A tyrosine sat on a helix near the C-terminus of the target, a bacterial HEPN domain-containing protein, flanked by a glutamate on one side and a lysine and an arginine on the other. Together with a terminal leucine and a stretch of the N-terminal helix, these residues formed the site addressed by a 125-residue nanobody. Nothing described here was measured: the structures were predicted, and every statement about binding was inferred from them.

The target sequence was: MMPHEEWLIKAEHDLQAAVMLKSNSNLLDTSVYHTQQCAEKALKAFLVYHKREIEKTHHLKPLLDACSAIDHEFFILKKDVIFLSPFAAEFRYPGECLIPDESDVMSAITSAEKILYFIKRKFL

The starting nanobody was: QVQLQESGGGLVQAGGSLRLSCAASGHSIRFFNVGWFRQAPGKEREFVGAITSIGGSTSYADSVKDRFTISRDNAKNTVYLEMNNLKPEDTAVYYCAANLRVLVDMRRPSPDAYWGQGTQVTVSS

In silico complex, binder last:
């Protein structure tokens, strides 16, 4: 199995986890975390496919910038990456974190799938 | 582009079995959800069953449940439809469809899906 395919499988698992967790109103913050993880791993898959070193970052913006340097069409993902970036594991202390509602979760899942689909098409 | 080719159709007596293959070329089938559909003369294309890209979860139309089994072999880049206890009502052209989107309603034909050419299954009484 090729290295970029391993990253894509993990990204797909995160998206499926987000969808499963969406059904429990107590786990919406965990659901959106997995949408961010899906996007992160999908972007890393593209970099691995093009034989770039993966930076040790969990921030989506640097990953998107690296992908855009290879293929300028990645600019189409900018708004989705900005939207998903706050959902990383770096939640602030209680009281400083916005709890996502169901609408936020649905939008996050849509953005994560858009990113994953866009990147998978680059390998066709 | 990914291309799909069904094979394994033919004429079989009621109660018999067939195995259909959906062979992919041009891209790995591993990342596709794959559905089987069928269309009898004069009828609309109907859902038969599907298998997800990850986990290999299967779902089936009620009319074929417990008689048909879908499996995937990613090493052979192929998805199978094993049909047992065939009935004349199963007579149709069978199509496979592959969809790269993870979040898709597999029970409906999708405009984003890649379709095979179809293979005829005829079940005589």
């Amino acid at each position: 199995m090729m290295p970029h395919e391993e990253w894509l499988i993990k990204a797909e698992h995160d998206l499926q986890a987000a969808v499963m967790l969406k059904s429990n109103s107590n786990l919406l913050d965990t659901s959106v975390y997995h949408t961010q993880q899906c996007a992160e791993k999908a972007l890393k898959a593209f970099l691995v496919y093009h034989k770039r070193e993966i930076e040790k970052t969990h921030h989506l913006k640097p990953l998107l910038d690296a992908c855009s340097a290879i293929d300028h069409e990645f600019f189409i993902l900018k708004k989705d990456v900005i939207f998903l970036s706050p959902f990383a594991a770096e939640f602030r202390y209680p009281g400083e974190c916005l709890i996502p509602d169901e609408s936020d979760v649905m939008s996050a899942i849509t953005s994560a799938e858009k990113i994953l689909y866009f990147i998978k098409r680059k390998f066709l | 582009q990914v291309q799909l080719q069904e094979s394994g159709g033919g004429l079989v007596q009621a109660g018999g079995s067939l195995r259909l293959s959906c062979a992919a070329s041009g891209h790995s089938i591993r990342f596709f959800n794959v559905g089987w559909f069928r269309q009898a003369p004069g009828k609309e294309r109907e859902f038969v069953g599907a298998i997800t890209s990850i986990g290999g979860s299967t779902s089936y139309a009620d009319s074929v449940k417990d008689r048909f089994t879908i499996s995937r072999d990613n090493a052979k880049n192929t998805v199978y439809l094993e049909m047992n206890n065939l009935k004349p009502e199963d007579t149709a052209v069978y199509y496979c469809a592959a969809n790269l989107r993870v979040l898709v309603d597999m029970r409906r034909p999708s405009p984003d899906a890649y379709w095979g050419q179809g293979t005829q299954v005829t079940v005589s009484s």

Residues were numbered sequentially along each chain, not by an antibody scheme. In the starting model, the binder's CDR3 lay against both helices. Leu100 contacted the target's Tyr117, Lys120 and Arg121, and Arg101 also rested on Tyr117. Val102 met the target's Glu12 and Leu15, while Leu103 covered Leu15, Val19 and Glu113. In CDR1, His27 and Phe32 leaned on the target's Leu124, and Phe31 lay against Glu5, Leu8, Ile9 and Lys120. Ile54 of CDR2 reached the target's Glu12, His13 and Gln16. The binder's backbone formed hydrogen bonds to Lys120 from Phe31 and Leu100, and to Glu113 from Val102. This design was the initial running best.

The T52S variant was built from the running best, and was predicted to be neither a stronger nor a weaker binder. Neither threonine nor serine at this CDR2 position made lasting contact with the target, so the lost methyl group probably had little to contribute. The mutation was set aside.

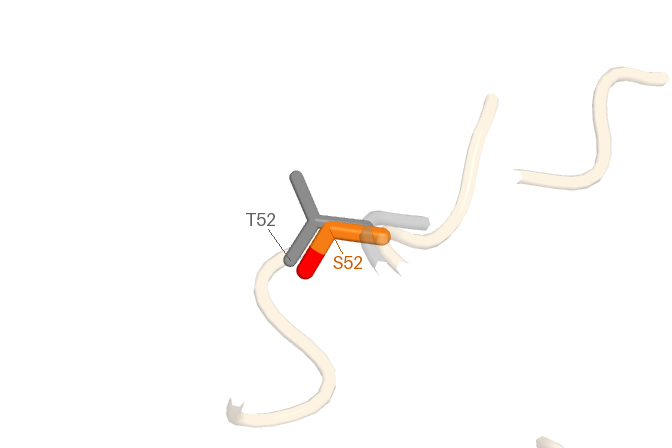
T52S, with no target residue near enough to be drawn; in the close-ups, the old side chain is gray, the new one orange and target residues blue. Only one of the repeated predictions is pictured each time, with dashes for its possible hydrogen bonds; the text counts only contacts that most of the models share.

The complex bearing L100W was predicted to be far looser than that of the running best. Leucine had fitted among the target's Tyr117, Lys120 and Arg121, whereas the tryptophan variant could not be placed reliably on the target. A rigid double ring was probably too bulky for this space, and leucine was retained.

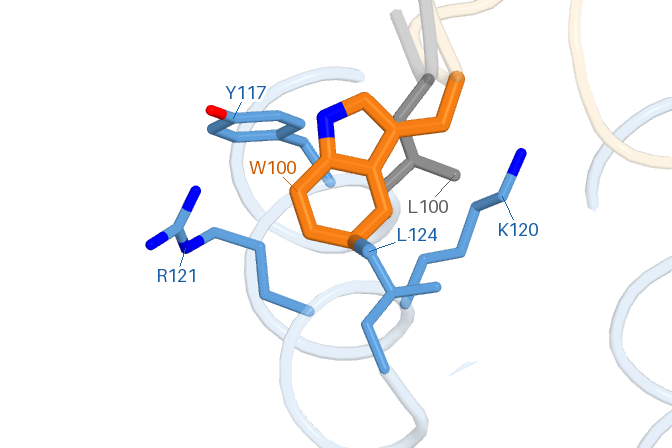
L100W beside the target's Tyr117, Lys120, Arg121 and Leu124.

When F32W+I54E+V102A was introduced, predicted binding fell sharply. The mutations enlarged the ring next to the target's Leu124, brought a negative charge near its Glu12, and trimmed a side chain touching its Glu12 and Leu15. No dependable binding geometry emerged. Repulsion between the glutamates was plausible, but the three effects could not be separated, and the set was discarded.

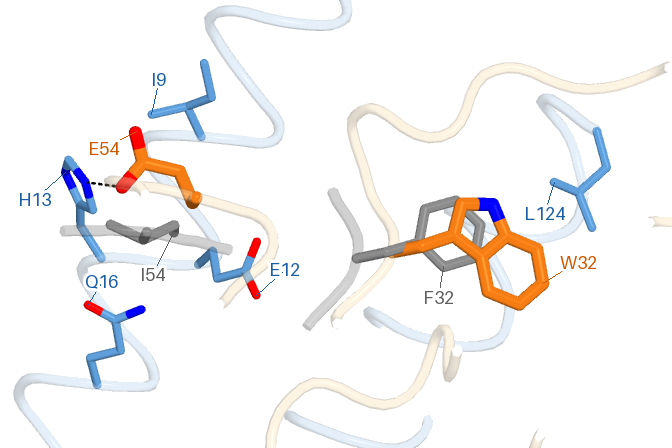
I54E and F32W, with the target's Ile9, Glu12, His13, Gln16 and Leu124.

The S53G variant was modelled as a weaker binder than the running best. Ser53 in CDR2 had only grazed the target's Glu12, yet with glycine the nanobody's placement became uncertain. So light a contact hardly explained the loss, although glycine may have made the loop too flexible. Serine stayed.

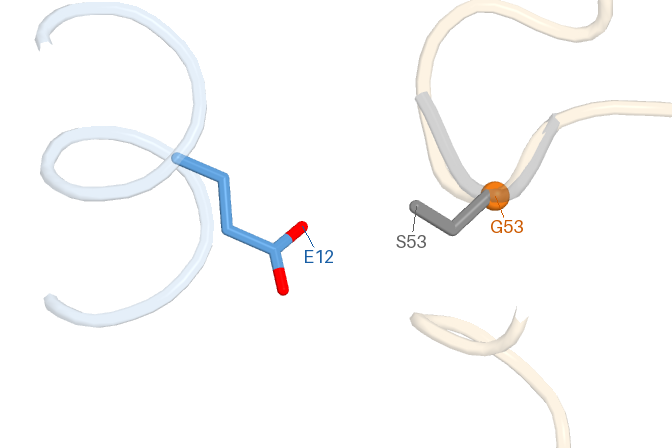
S53G laid onto the earlier design's pose, near the target's Glu12.

The complex with R30L+V102R+L103I was predicted to be about as tight as that of the running best. Arg30 had brushed the target's Met1, Glu5 and Ile9, and leucine brushed only Met1. Arg102 lay against the target's Val19, giving up valine's contacts and the backbone bond to Glu113, while Ile103 no longer held the target steadily. Elsewhere, the binder's Ser53 and Asp112 gained hydrogen bonds to Glu12 and Tyr117, respectively, and its Ile54 exchanged Gln16 for Ile9. Gains and losses may have cancelled, and the running best was unchanged.

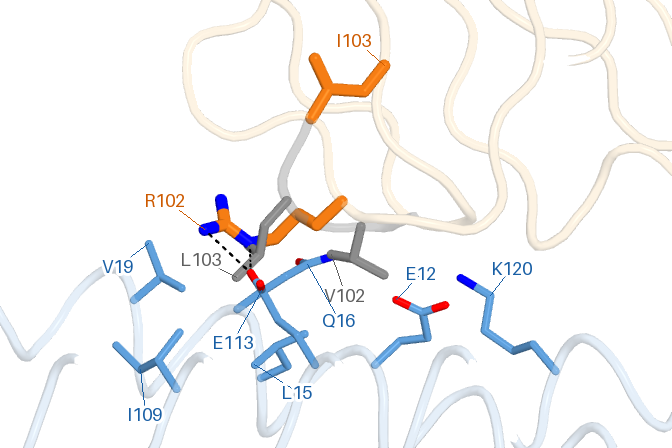
V102R and L103I among the target's Glu12, Leu15, Gln16, Val19, Ile109, Glu113 and Lys120.

With L103D, computed binding dropped steeply. Leucine had covered the target's nonpolar Leu15 and Val19, beside Glu113, and the aspartate variant found no convincing position. A carboxylate there would have had to shed water against hydrocarbon while facing a like charge, which probably accounted for the result. It was not adopted.

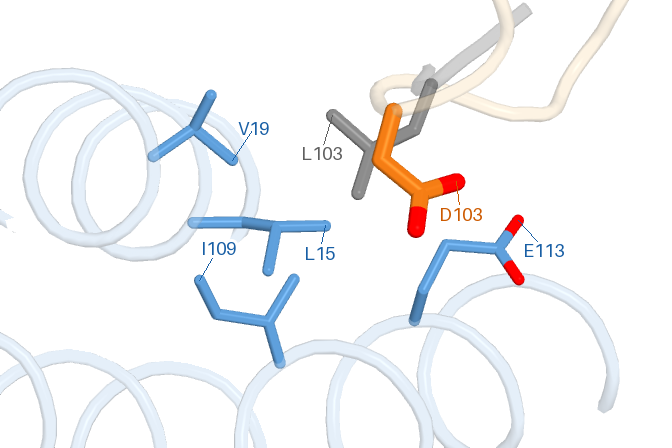
L103D with the target's Leu15, Val19, Ile109 and Glu113.

The Y114S variant was predicted to bind more weakly than the running best. Tyr114, at the end of CDR3, had touched the target's Arg121 and Leu124 only lightly, but serine left the complex poorly defined. The ring may have supported the loop as well as shielding the edge of the interface, and it was kept.

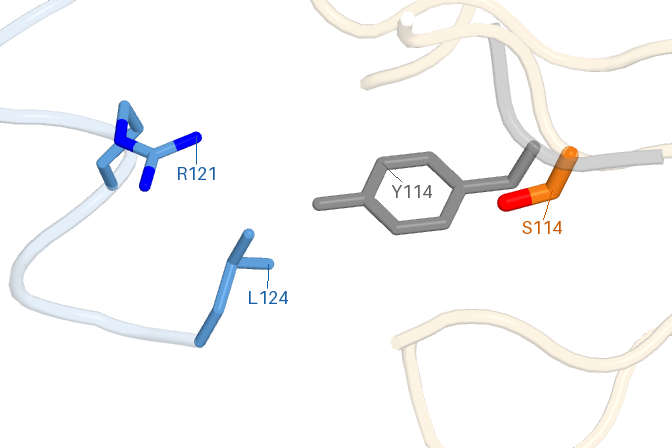
Y114S near the target's Arg121 and Leu124.

The complex bearing F32S was likewise expected to be looser. Phe32 had offered a nonpolar face to the target's Leu124, which a small hydroxyl-bearing side chain could probably not replace, and the variant had no reliable docked arrangement. Phenylalanine remained.

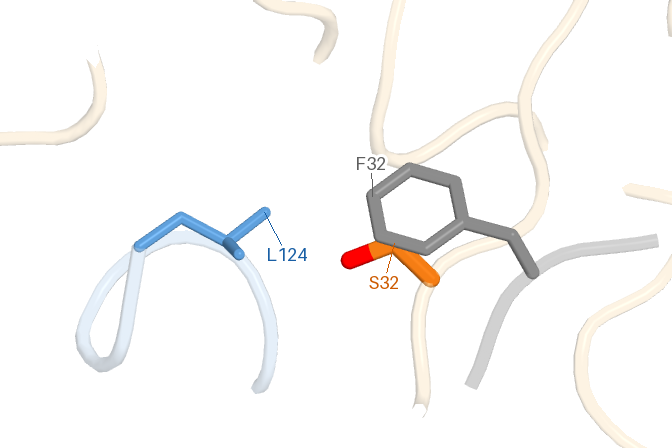
F32S next to the target's Leu124.

Introducing L103R lowered predicted binding greatly. Although arginine could in principle have paired with the target's Glu113, the model gave no trustworthy complex. Since both charges had fared badly where isoleucine, in combination, had been tolerated, the patch around the target's Leu15 and Val19 appeared to disfavor charge of either sign. Leucine was again retained.

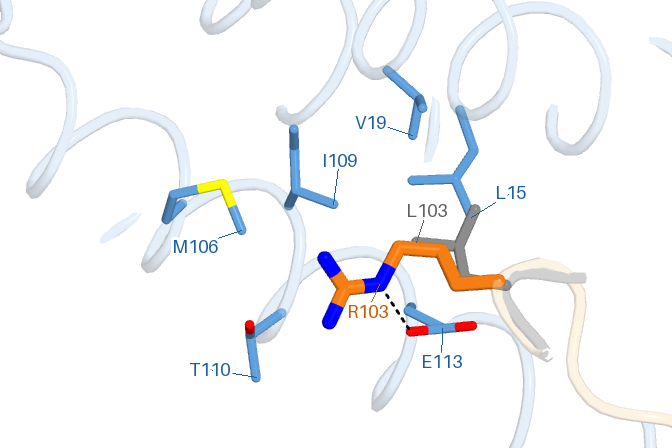
L103R with the target's Leu15, Val19, Met106, Ile109, Thr110 and Glu113.

The N33S+T52S+V102F variant was predicted to be a stronger binder, and became the running best. Positions 33 and 52 had no persistent target contact before or after. Phe102 kept the backbone bond to Glu113 and the contact with Leu15, and touched the target's Gln16 in place of Glu12. The binder's Ser53 gained a hydrogen bond to Glu12 and its Val104 reached Val19, while Leu103 lost Glu113. T52S alone had been neutral, but the gain could not be assigned to any one mutation.

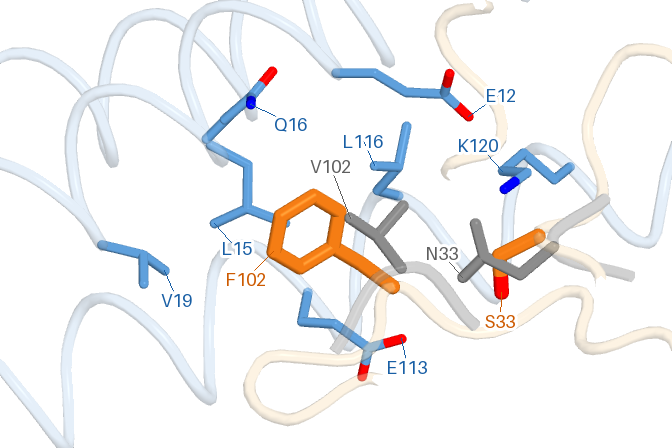
V102F and N33S, with the target's Glu12, Leu15, Gln16, Val19, Glu113, Leu116 and Lys120.

The complex bearing R101S was modelled as looser than that of the new running best. There, Arg101 had formed a salt bridge with the target's Glu113 while lying on Tyr117. Serine still touched the tyrosine but offered Glu113 only a neutral hydrogen bond. The binder's Phe31, Leu100 and Leu103 gained contacts with Ile9, Leu124 and Glu113, respectively, and the recent Ser53 and Val104 contacts disappeared. Loss of the charge pair was the likeliest cause, and arginine was kept.

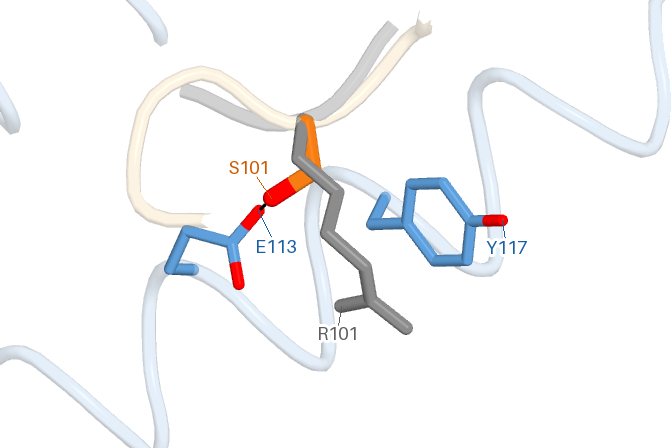
R101S beside the target's Glu113 and Tyr117.

When L100I was made, predicted binding went down. Isoleucine preserved the contacts with the target's Tyr117 and Lys120, including the backbone bond, but touched Leu124 instead of Arg121. The binder's Phe102 also lost its backbone bond to Glu113. Branching next to the main chain may have displaced the loop, and the mutation was dropped. Together with L100W, this suggested that shape mattered here as well as hydrophobicity.

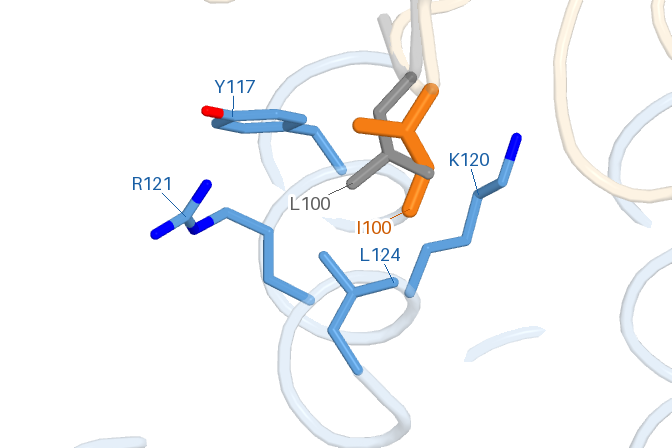
L100I among the target's Tyr117, Lys120, Arg121 and Leu124.

The D112H variant was computed to be the weaker binder. Asp112 in CDR3 had been in marginal contact with the target's Tyr117, and histidine made no stable contact. The binder's His27 gained a hydrogen bond to the backbone of Phe123, Arg30 reached Ile9 and Leu103 regained Glu113, while the Ser53 and Val104 contacts were lost. These mixed changes offered no clear explanation, though a carboxylate was probably the better partner for the tyrosine hydroxyl. Aspartate stayed.

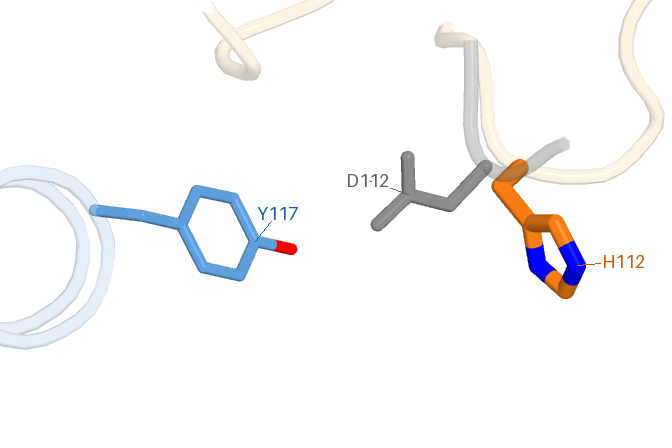
D112H near the target's Tyr117.

The complex bearing F102A was predicted to be tighter, and this variant became the running best. Alanine gave up the ring's contacts with the target's Leu15 and Gln16 but kept the backbone bond to Glu113. The nanobody shifted, bringing Arg30 and Phe31 onto the target's Ile9 and Leu100 onto Leu124. A small side chain may have allowed better seating overall. The Ser53 and Val104 contacts vanished here too, so neither seemed essential. The result also cast doubt on alanine as the cause of the earlier loss with F32W+I54E+V102A, although the background differed.

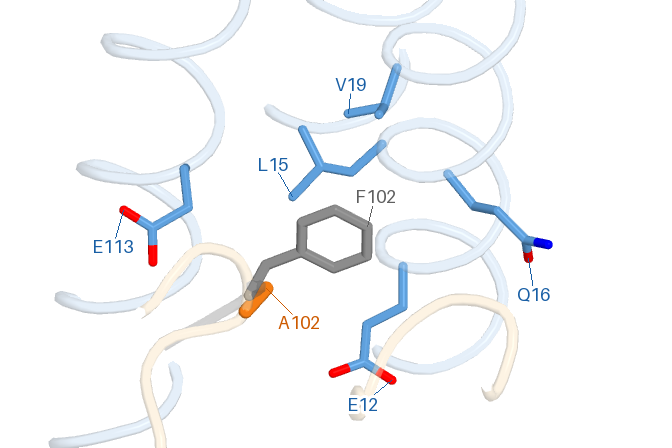
F102A with the target's Glu12, Leu15, Gln16, Val19 and Glu113.

With M106F, predicted binding went up, and the mutation was carried forward. Neither methionine nor phenylalanine at this CDR3 position made sustained contact with the target, but the binder's Asp112 gained a hydrogen bond to Tyr117. The effect was presumably indirect, perhaps through the ring steadying the loop.

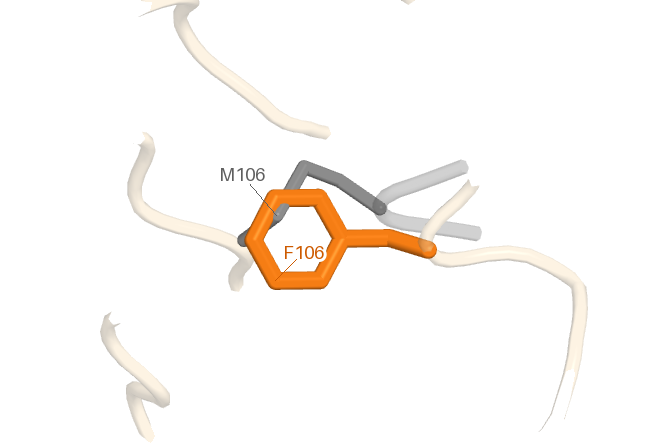
M106F, with no target residue near enough to be drawn.

The best design overall thus carried N33S+T52S+V102A+M106F relative to the start. It was predicted to bind far better than the starting nanobody, with a confidently modelled interface.

Its sequence was: QVQLQESGGGLVQAGGSLRLSCAASGHSIRFFSVGWFRQAPGKEREFVGAISSIGGSTSYADSVKDRFTISRDNAKNTVYLEMNNLKPEDTAVYYCAANLRALVDFRRPSPDAYWGQGTQVTVSS

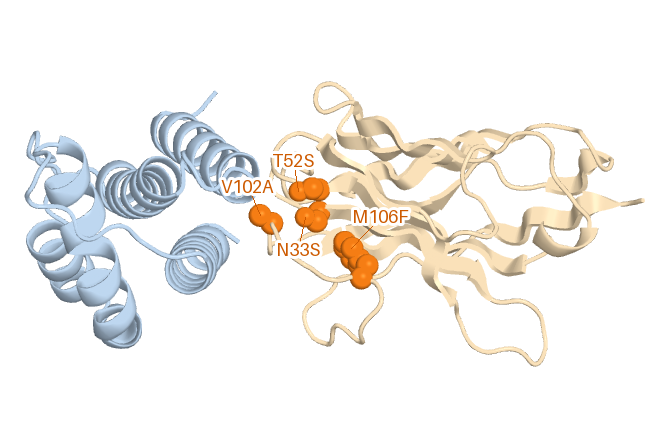
The whole final complex, with the target pale blue, the binder pale orange and the side chains that differ from the start as orange spheres.

Taken together, the predictions favored a binder centered on the target's Glu113, Tyr117, Lys120 and Leu124. Leucine at binder position 100 fitted the surface around Tyr117, arginine at 101 paired with Glu113, and aspartate at 112 hydrogen-bonded to the tyrosine. Position 102 did best as a small residue that bound Glu113 through its backbone, and 103 needed an uncharged, aliphatic side chain. The models also preferred Phe32 and Tyr114 to serine near the target's Leu124, serine to glycine at 53, and phenylalanine to methionine at 106. Phe31 and Ile54 covered the N-terminal helix, though neither was varied alone. The changes to avoid, by these predictions, were above all a bulky ring at 100 or a charge at 103, followed by isoleucine at 100 and removal of the charges at 101 and 112.